Designing a nanobody against DNA polymerase III subunit chi, one step at a time

The surface we want to cover is a mixed one: a greasy strip along a helix, positive charges further along it, and loops on either side. It belongs to DNA polymerase III subunit chi from Gammaproteobacteria, part of the bacterial replication machinery. The binder is a nanobody, a single antibody domain that reaches its target mainly through three loops, CDR1, CDR2 and CDR3. Structures and outcomes alike were computed, not measured: each verdict on binding is a prediction that rests on a modelled interface.

The target sequence: MTRVDFYIHDSLSQLAQNILMCRITEKAWKKNHEVFIRCASEKSVKEMDDLLWGFSAESFVPHQCQGENHAAPVIIGDRLSEAIKSDLLVNLGEDVPTSVSKFQRVIEPTGYDEGSRESARARYKYYQDRGFPIFTHKITLS
The starting nanobody: QVQLQESGGGLVQAGGSLRLSCAASGSTSDFLLMGWYRQAPGKQREFVAISAQVRTDLAGSVKGRFTISRDNAKNTVYLQMNSLEPEDTAVYYCNVLEDLRLYWGQGTQVTVSA

Here is the predicted structure of the unmutated complex.
């Protein structure tokens, strides 16, 4: 059964949330996962691609944007296709993709503004109503 | 354990300037984000500024008046606040993202009098 992991933060900006997602992606890749980062738009794909190259001076996550052929362990795109063979999804889209159960694990952010938080609550309810195992991670420490 | 030491708060008249500092210690990991948030009485904590390793971001309400900078050798983030207004009165909190953990400082009071 696909495992769903929500990362809860109350105050991060969009940039801060995306940096967090970059670090999570790096850790997943280092644990031998293949990752698809699903963005909401082509503009967001390019922004995330640039960010993954530069979010850490010591990070070297091999990745590519979605295309016809995929050689990198991390793919960034705005749509699922049969060519995507990743085992882990980072979902930066507004909805849950219909083929979400093909992934072993889904990483879900909780949003950075009222609209994205509302969308995240709807995605949480979607998973809960369908009996997906959900784990929540509060990242705030004192 | 990461420890944060904030300084630079205080009382200032409208139009004045303050510089906040936050030194982070207790880890050899790089800090991916260092930033500032603020909370006025009775209000929710709100974003002010962050410094990532290759870029910065500021809240729209402070653009042109505030700047954020970072000294990676000292793991210290600075918030330069110019043209202060009474609406900037709040407790200012430093935060850092170390690995997957977000740490907050205890806060420093900034009070801007008319």
């Amino acid at each position: 059964m696909t495992r769903v992991d929500f990362y809860i933060h109350d105050s991060l900006s969009q940039l801060a949330q995306n940096i967090l997602m970059c670090r999570i992606t790096e850790k997943a890749w280092k644990k031998n996962h293949e990752v698809f980062i699903r963005c909401a738009s082509e503009k967001s794909v390019k922004e995330m691609d640039d960010l993954l190259w530069g979010f850490s001076a010591e990070s070297f996550v091999p990745h590519q944007c979605q295309g016809e052929n995929h050689a990198a362990p991390v793919i960034i795109g705005d749509r699922l296709s049969e060519a995507i063979k990743s085992d882990l999804l980072v979902n930066l889209g507004e909805d849950v993709p219909t083929s979400v159960s093909k992934f072993q694990r889904v990483i879900e952010p909780t949003g950075y503004d009222e609209g994205s938080r509302e969308s995240a609550r709807a995605r949480y309810k979607y998973y809960q109503d369908r009996g997906f195992p959900i784990f929540t991670h509060k990242i705030t420490l004192s | 354990q990461v420890q944060l030491q904030e300084s630079g708060g205080g009382l200032v008249q409208a139009g004045g300037s303050l510089r906040l500092s936050c030194a982070a210690s207790g880890s050899t990991s790089d800090f991916l984000l260092m930033g500032w948030y603020r909370q006025a009485p009775g209000k929710q904590r709100e974003f002010v500024a962050i410094s990532a390793q290759v870029r910065t971001d500021l809240a729209g309400s402070v653009k042109g008046r505030f700047t954020i900078s970072r000294d990676n050798a000292k793991n210290t983030v600075y918030l330069q606040m110019n043209s202060l207004e009474p609406e900037d009165t709040a407790v200012y909190y430093c935060n850092v993202l170390e690995d997957l953990r977000l740490y907050w400082g205890q806060g420093t009071q900034v009070t801007v009098s008319a």

Residues are numbered sequentially along each chain. On the target, Leu15, Ala16, Ile19 and Leu20 form the greasy strip, with Arg23 and Lys27 beyond them. Phe55 and Ser56 lie to one side, Ile139 and Leu141 to another. In the starting model, the binder's CDR1 and CDR2 covered the strip and the Phe55 region, while CDR3 ran from Leu20 and the charges to Ile139 and Leu141. Each step below was compared with the running best, which at first was this starting design.

The first step was L32Q, in CDR1. Engagement of the target by the L32Q variant was predicted to wane. Leu32 had packed against the target's Ile19, Arg23 and Phe55; Gln32 kept only faint contact with Ile19 and Arg23. A polar amide is probably a poor partner for Ile19 and Phe55. The running best stayed as it was.

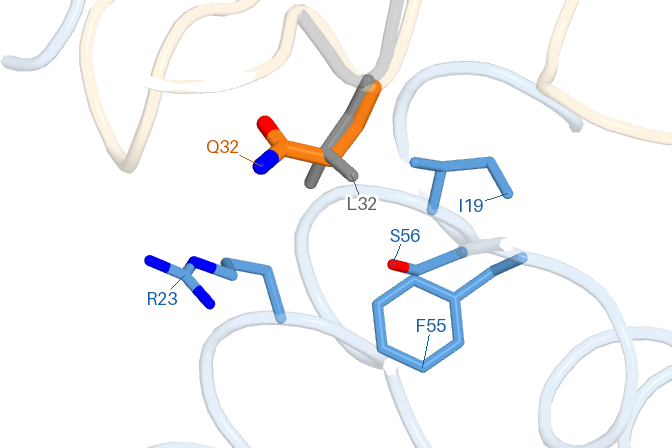
The L32Q mutation in close-up, with the old side chain in gray, the new one in orange and the target's Ile19, Arg23, Phe55 and Ser56 in blue. Throughout, dashed lines are the polar contacts of just the one model drawn; only those that persist from model to model count as bonds in the text.

The next step kept that position greasy but made it larger: L32F. Predicted binding affinity following L32F turned out far lower. The model gave no reliable placement for Phe32, so there were no new contacts to read. The bulkier ring may not fit where leucine did. The mutation was dropped.

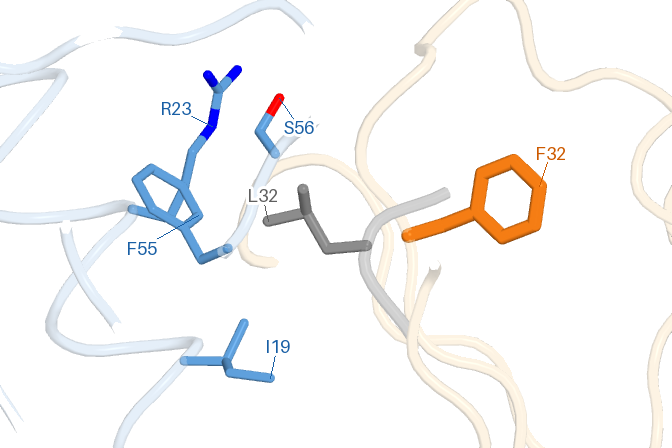
The L32F mutation beside the target's Ile19, Arg23, Phe55 and Ser56.

Then came R55W, in CDR2, where Arg55 lay against the target's Leu15. Computed for R55W: weaker binding to the target. Trp55 left Leu15 and settled on Asp50, Leu51 and Gly54 instead. It touched more residues, yet the prediction fell, perhaps because the large aromatic ring could not keep arginine's place on Leu15. Arg55 stayed.

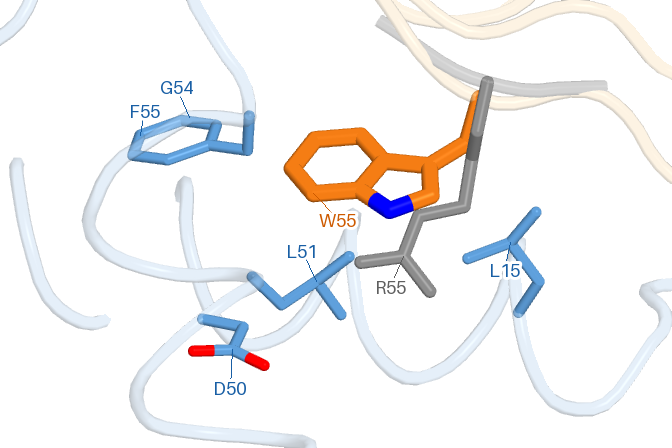
The R55W mutation, with the target's Leu15, Asp50, Leu51, Gly54 and Phe55 drawn.

The following step was D99E, in CDR3, which lengthens an acidic side chain while keeping its charge. The binder bearing D99E underperformed the running best in the prediction. Glu99 still made the salt bridge to the target's Lys27, and the binder's Leu32 and Asp57 even gained contacts, with Ser56 and Leu15. The contacts therefore don't explain the loss, though the extra length may matter. Asp99 was kept.

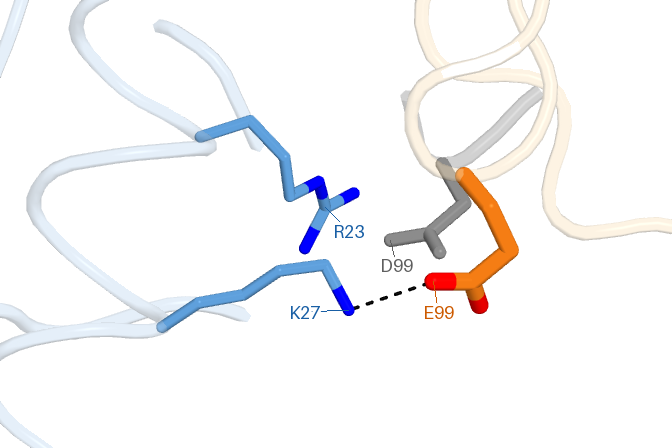
The D99E mutation near the target's Arg23 and Lys27.

Two mutations came together next, L33V in CDR1 and D57L in CDR2, written L33V/D57L. Engagement of the target by the L33V/D57L variant was predicted to wane sharply. Leu33 had packed on the target's Ala16 and Ile19, and Asp57 had only grazed Leu15. Neither new side chain was placed reliably, so the model can't say which did the harm. Neither was carried forward.

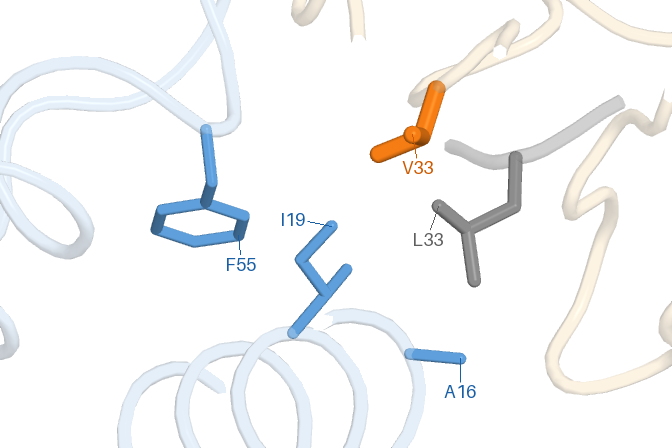
The L33V mutation, with the target's Ala16, Ile19 and Phe55 drawn.

L97F was the next step, in CDR3, where Leu97 packed on the target's Leu20. Predicted binding affinity following L97F turned out far lower. Phe97 had no dependable position in the model. As a guess, the aromatic ring was too large for a spot that leucine filled. Leu97 remained.

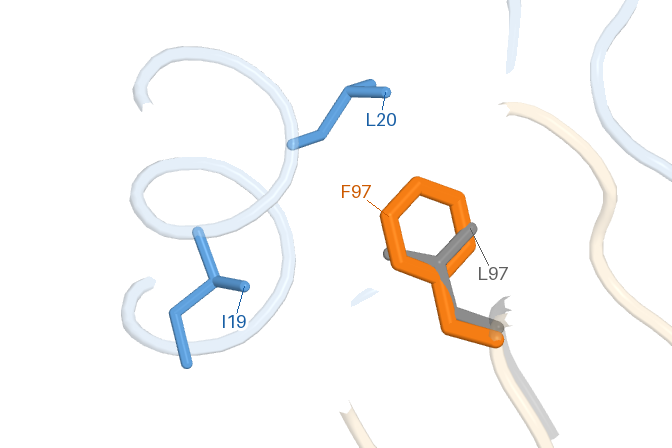
The L97F mutation beside the target's Ile19 and Leu20.

Back in CDR2, the step was Q53R. Computed for Q53R: tighter binding to the target. Gln53 had only brushed Phe55, Ser56 and Ala57, whereas Arg53 packed firmly on Ser56 and Ala57. The longer side chain probably covers more of that loop. Nearby, Asp30 gained a hydrogen bond to the backbone of Ala57 and Leu32 a contact with Ser56, while Tyr37 gave up a hydrogen bond to the backbone of Ser11. Q53R was carried forward into a new running best.

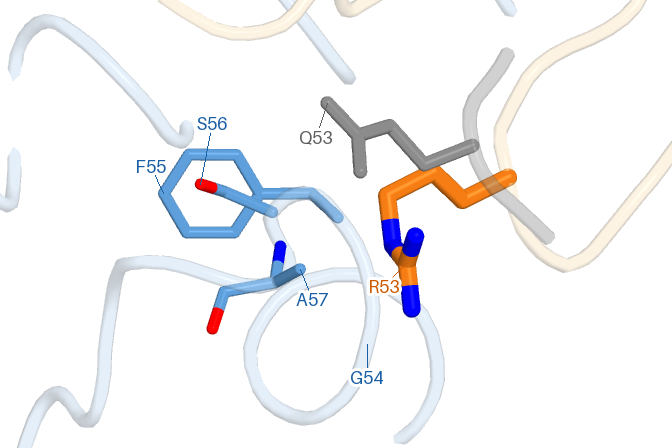
The Q53R mutation, with the target's Gly54, Phe55, Ser56 and Ala57 drawn.

On that background came L33I, in CDR1. The binder bearing L33I performed about like the running best, by prediction. Ile33 packed on the same Ala16 and Ile19 as leucine had, which fits a swap between two greasy side chains of equal size. Tyr37 regained its hydrogen bond to the backbone of Ser11 and added one to that of Ser13, while Asp30 lost its bond to the backbone of Ala57. The running best kept Leu33.

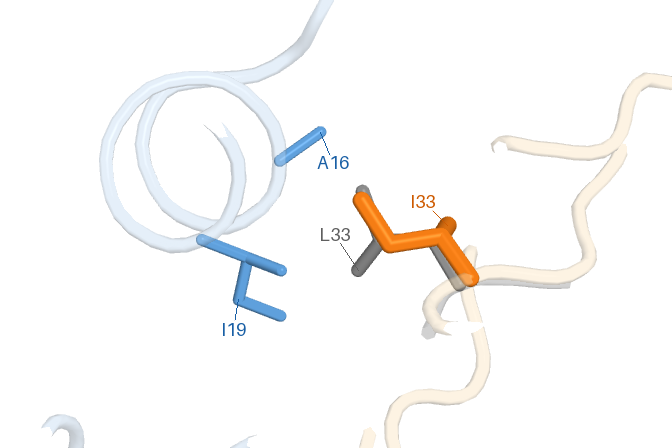
The L33I mutation against the target's Ala16 and Ile19.

The same leucine-to-isoleucine swap was then made in CDR3, as L100I. Engagement of the target by the L100I variant was predicted to intensify. Leu100 had packed on Arg23, Ile24 and Lys27; Ile100 kept the two charged residues but traded Ile24 for Leu20. The branched shape may simply suit this spot better. Tyr37 also gained hydrogen bonds to the backbone of Ser11 and Ser13, but L33I had brought the same ones without a gain, so they are unlikely to be the whole story. L100I joined Q53R in the running best.

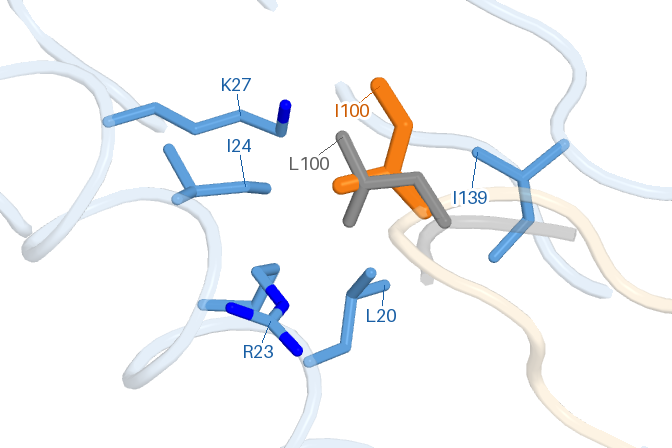
The L100I mutation, with the target's Leu20, Arg23, Ile24, Lys27 and Ile139 drawn.

Position 99 came up again with D99M. In the running best, Asp99 made salt bridges to both Arg23 and Lys27. Predicted binding affinity following D99M turned out far lower. Met99 was left with a faint touch on Arg23, and neighbouring Ile100 lost its contact with Lys27. Methionine carries no charge, so it can't answer two positive residues, and that is the likely reason. Asp99 stayed.

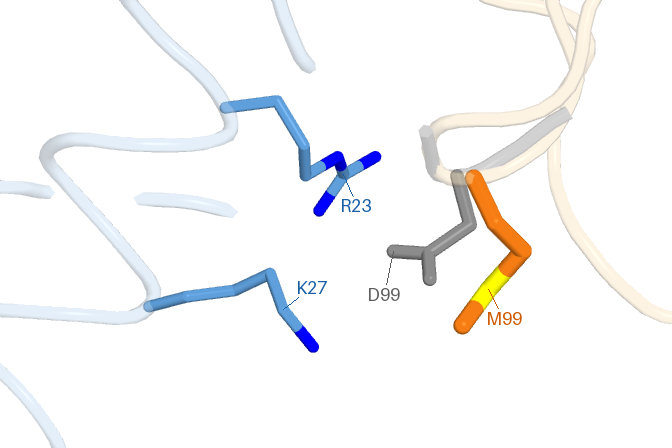
The D99M mutation near the target's Arg23 and Lys27.

Next was R53H, at the CDR2 position changed earlier. Computed for R53H: practically unaltered binding to the target. Arg53 had packed on Phe55, Ser56 and Ala57 and hydrogen-bonded to the backbone of Gly54. His53 kept Phe55 and Ser56 but lost the rest. Those two shared contacts may be enough to hold the prediction level. The running best kept Arg53.

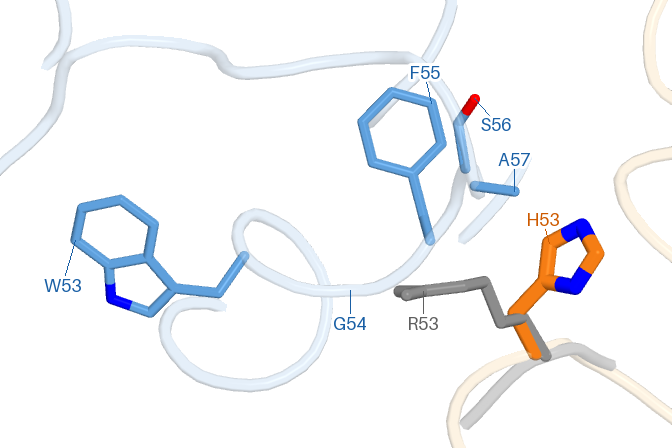
The R53H mutation, with the target's Trp53, Gly54, Phe55, Ser56 and Ala57 drawn.

Another pair followed: R55G in CDR2 and D99L in CDR3, or R55G/D99L. The binder bearing R55G/D99L was predicted to underperform the running best by a wide margin. Gly55 barely met Leu15, and Leu99 lost both salt bridges. Tyr37 also lost its contacts with Ser11 and Ser13. The missing charge at 99 is a plausible cause, in line with D99M, but the pair was never separated. Both mutations were dropped.

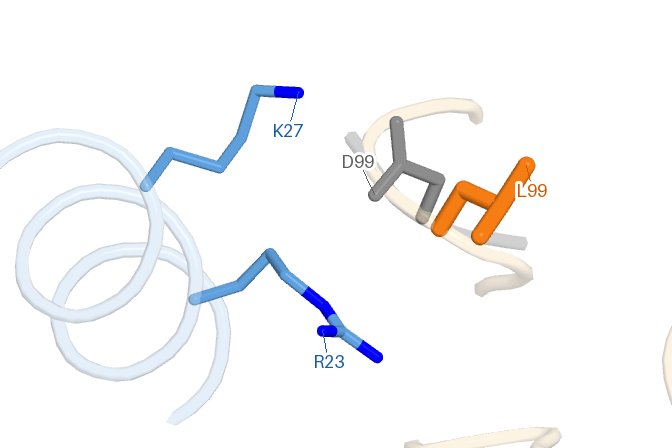
The D99L mutation near the target's Arg23 and Lys27.

V54P was the next step, again in CDR2. Engagement of the target by the V54P variant was predicted to persist almost unchanged. Val54 had packed on Leu51 and Gly54; Pro54 held Leu51 alone, and Leu32 lost its contact with Ser56. Both side chains are small and nonpolar, which may be all this edge asks for. Val54 was retained.

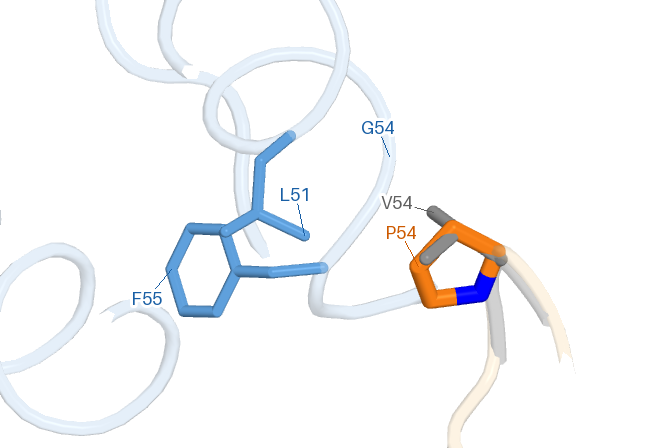
The V54P mutation beside the target's Leu51, Gly54 and Phe55.

The step after that joined L33A in CDR1 with L102F in CDR3, as L33A/L102F. Predicted binding affinity following L33A/L102F turned out higher. Ala33 kept only a slight touch on Ile19, where Leu33 had packed on Ala16 as well. Phe102 held Ile139, gave up Leu12, and reached His9, Ser11 and Ala16. Its backbone hydrogen bonds with Ile139 and Leu141 survived, and Tyr37 and Phe47 now packed on Leu12. The larger ring may make up for the trimmed position 33, but no step tested the two apart. Both were carried forward.

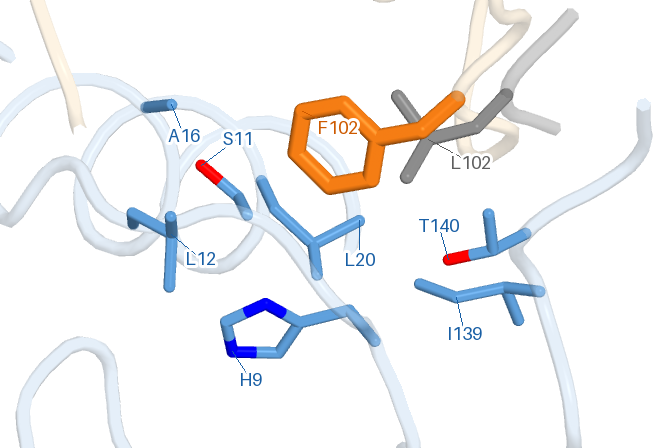
The L102F mutation, with the target's His9, Ser11, Leu12, Ala16, Leu20, Ile139 and Thr140 drawn.

Then came D30S, in CDR1, where Asp30 sat close to the target's Glu58, two negative charges side by side. Computed for D30S: much the same binding to the target. Ser30 removed the clash of charge but made no steady contact of its own. The repulsion probably cost little in the model. Asp30 was kept.

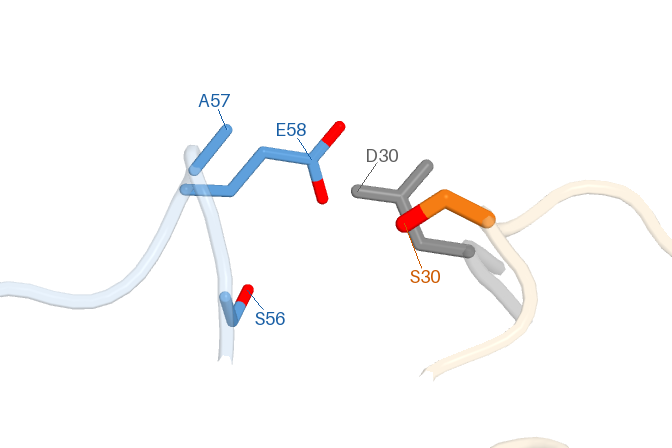
The D30S mutation near the target's Ser56, Ala57 and Glu58.

That was the last step, and the overall best is the running best that carries L33A, Q53R, L100I and L102F. It was predicted to bind far better than the starting design, with a confidently modelled interface.

The final nanobody: QVQLQESGGGLVQAGGSLRLSCAASGSTSDFLAMGWYRQAPGKQREFVAISARVRTDLAGSVKGRFTISRDNAKNTVYLQMNSLEPEDTAVYYCNVLEDIRFYWGQGTQVTVSA

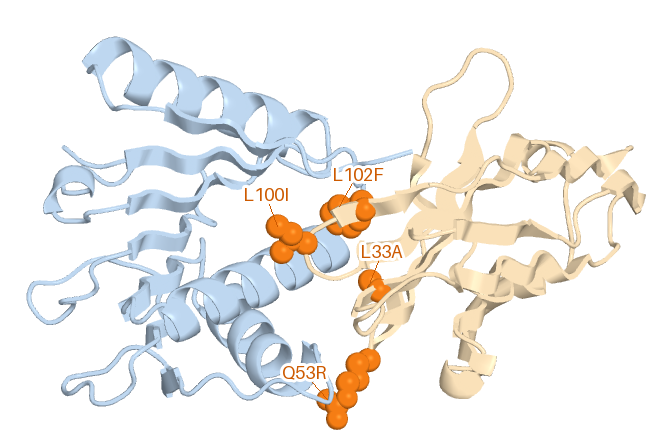
The whole final complex, with the target in pale blue, the binder in pale orange and the side chains that differ from the start as orange spheres.

So what does this target want from a binder? Along the greasy strip, the predictions favor leucine at 32 and 97; phenylalanine fared far worse at both, and glutamine fared worse at 32. Facing Arg23 and Lys27, they favor aspartate at 99, with isoleucine at 100 beside it. Uncharged residues at 99 did badly, although one came with a second mutation, and even glutamate lost ground. Near Phe55 and Ser56, position 53 wants a side chain that packs well, arginine or histidine. Arginine at 55 was preferred to tryptophan, while glycine there was never tested alone. Toward Ile139, phenylalanine at 102 looks promising, but only together with alanine at 33, so that advice stays tentative. Positions 30 and 54 tolerated the one change each was given. Above all, the predictions advise against adding bulk to the strip or removing the negative charge that meets Arg23 and Lys27.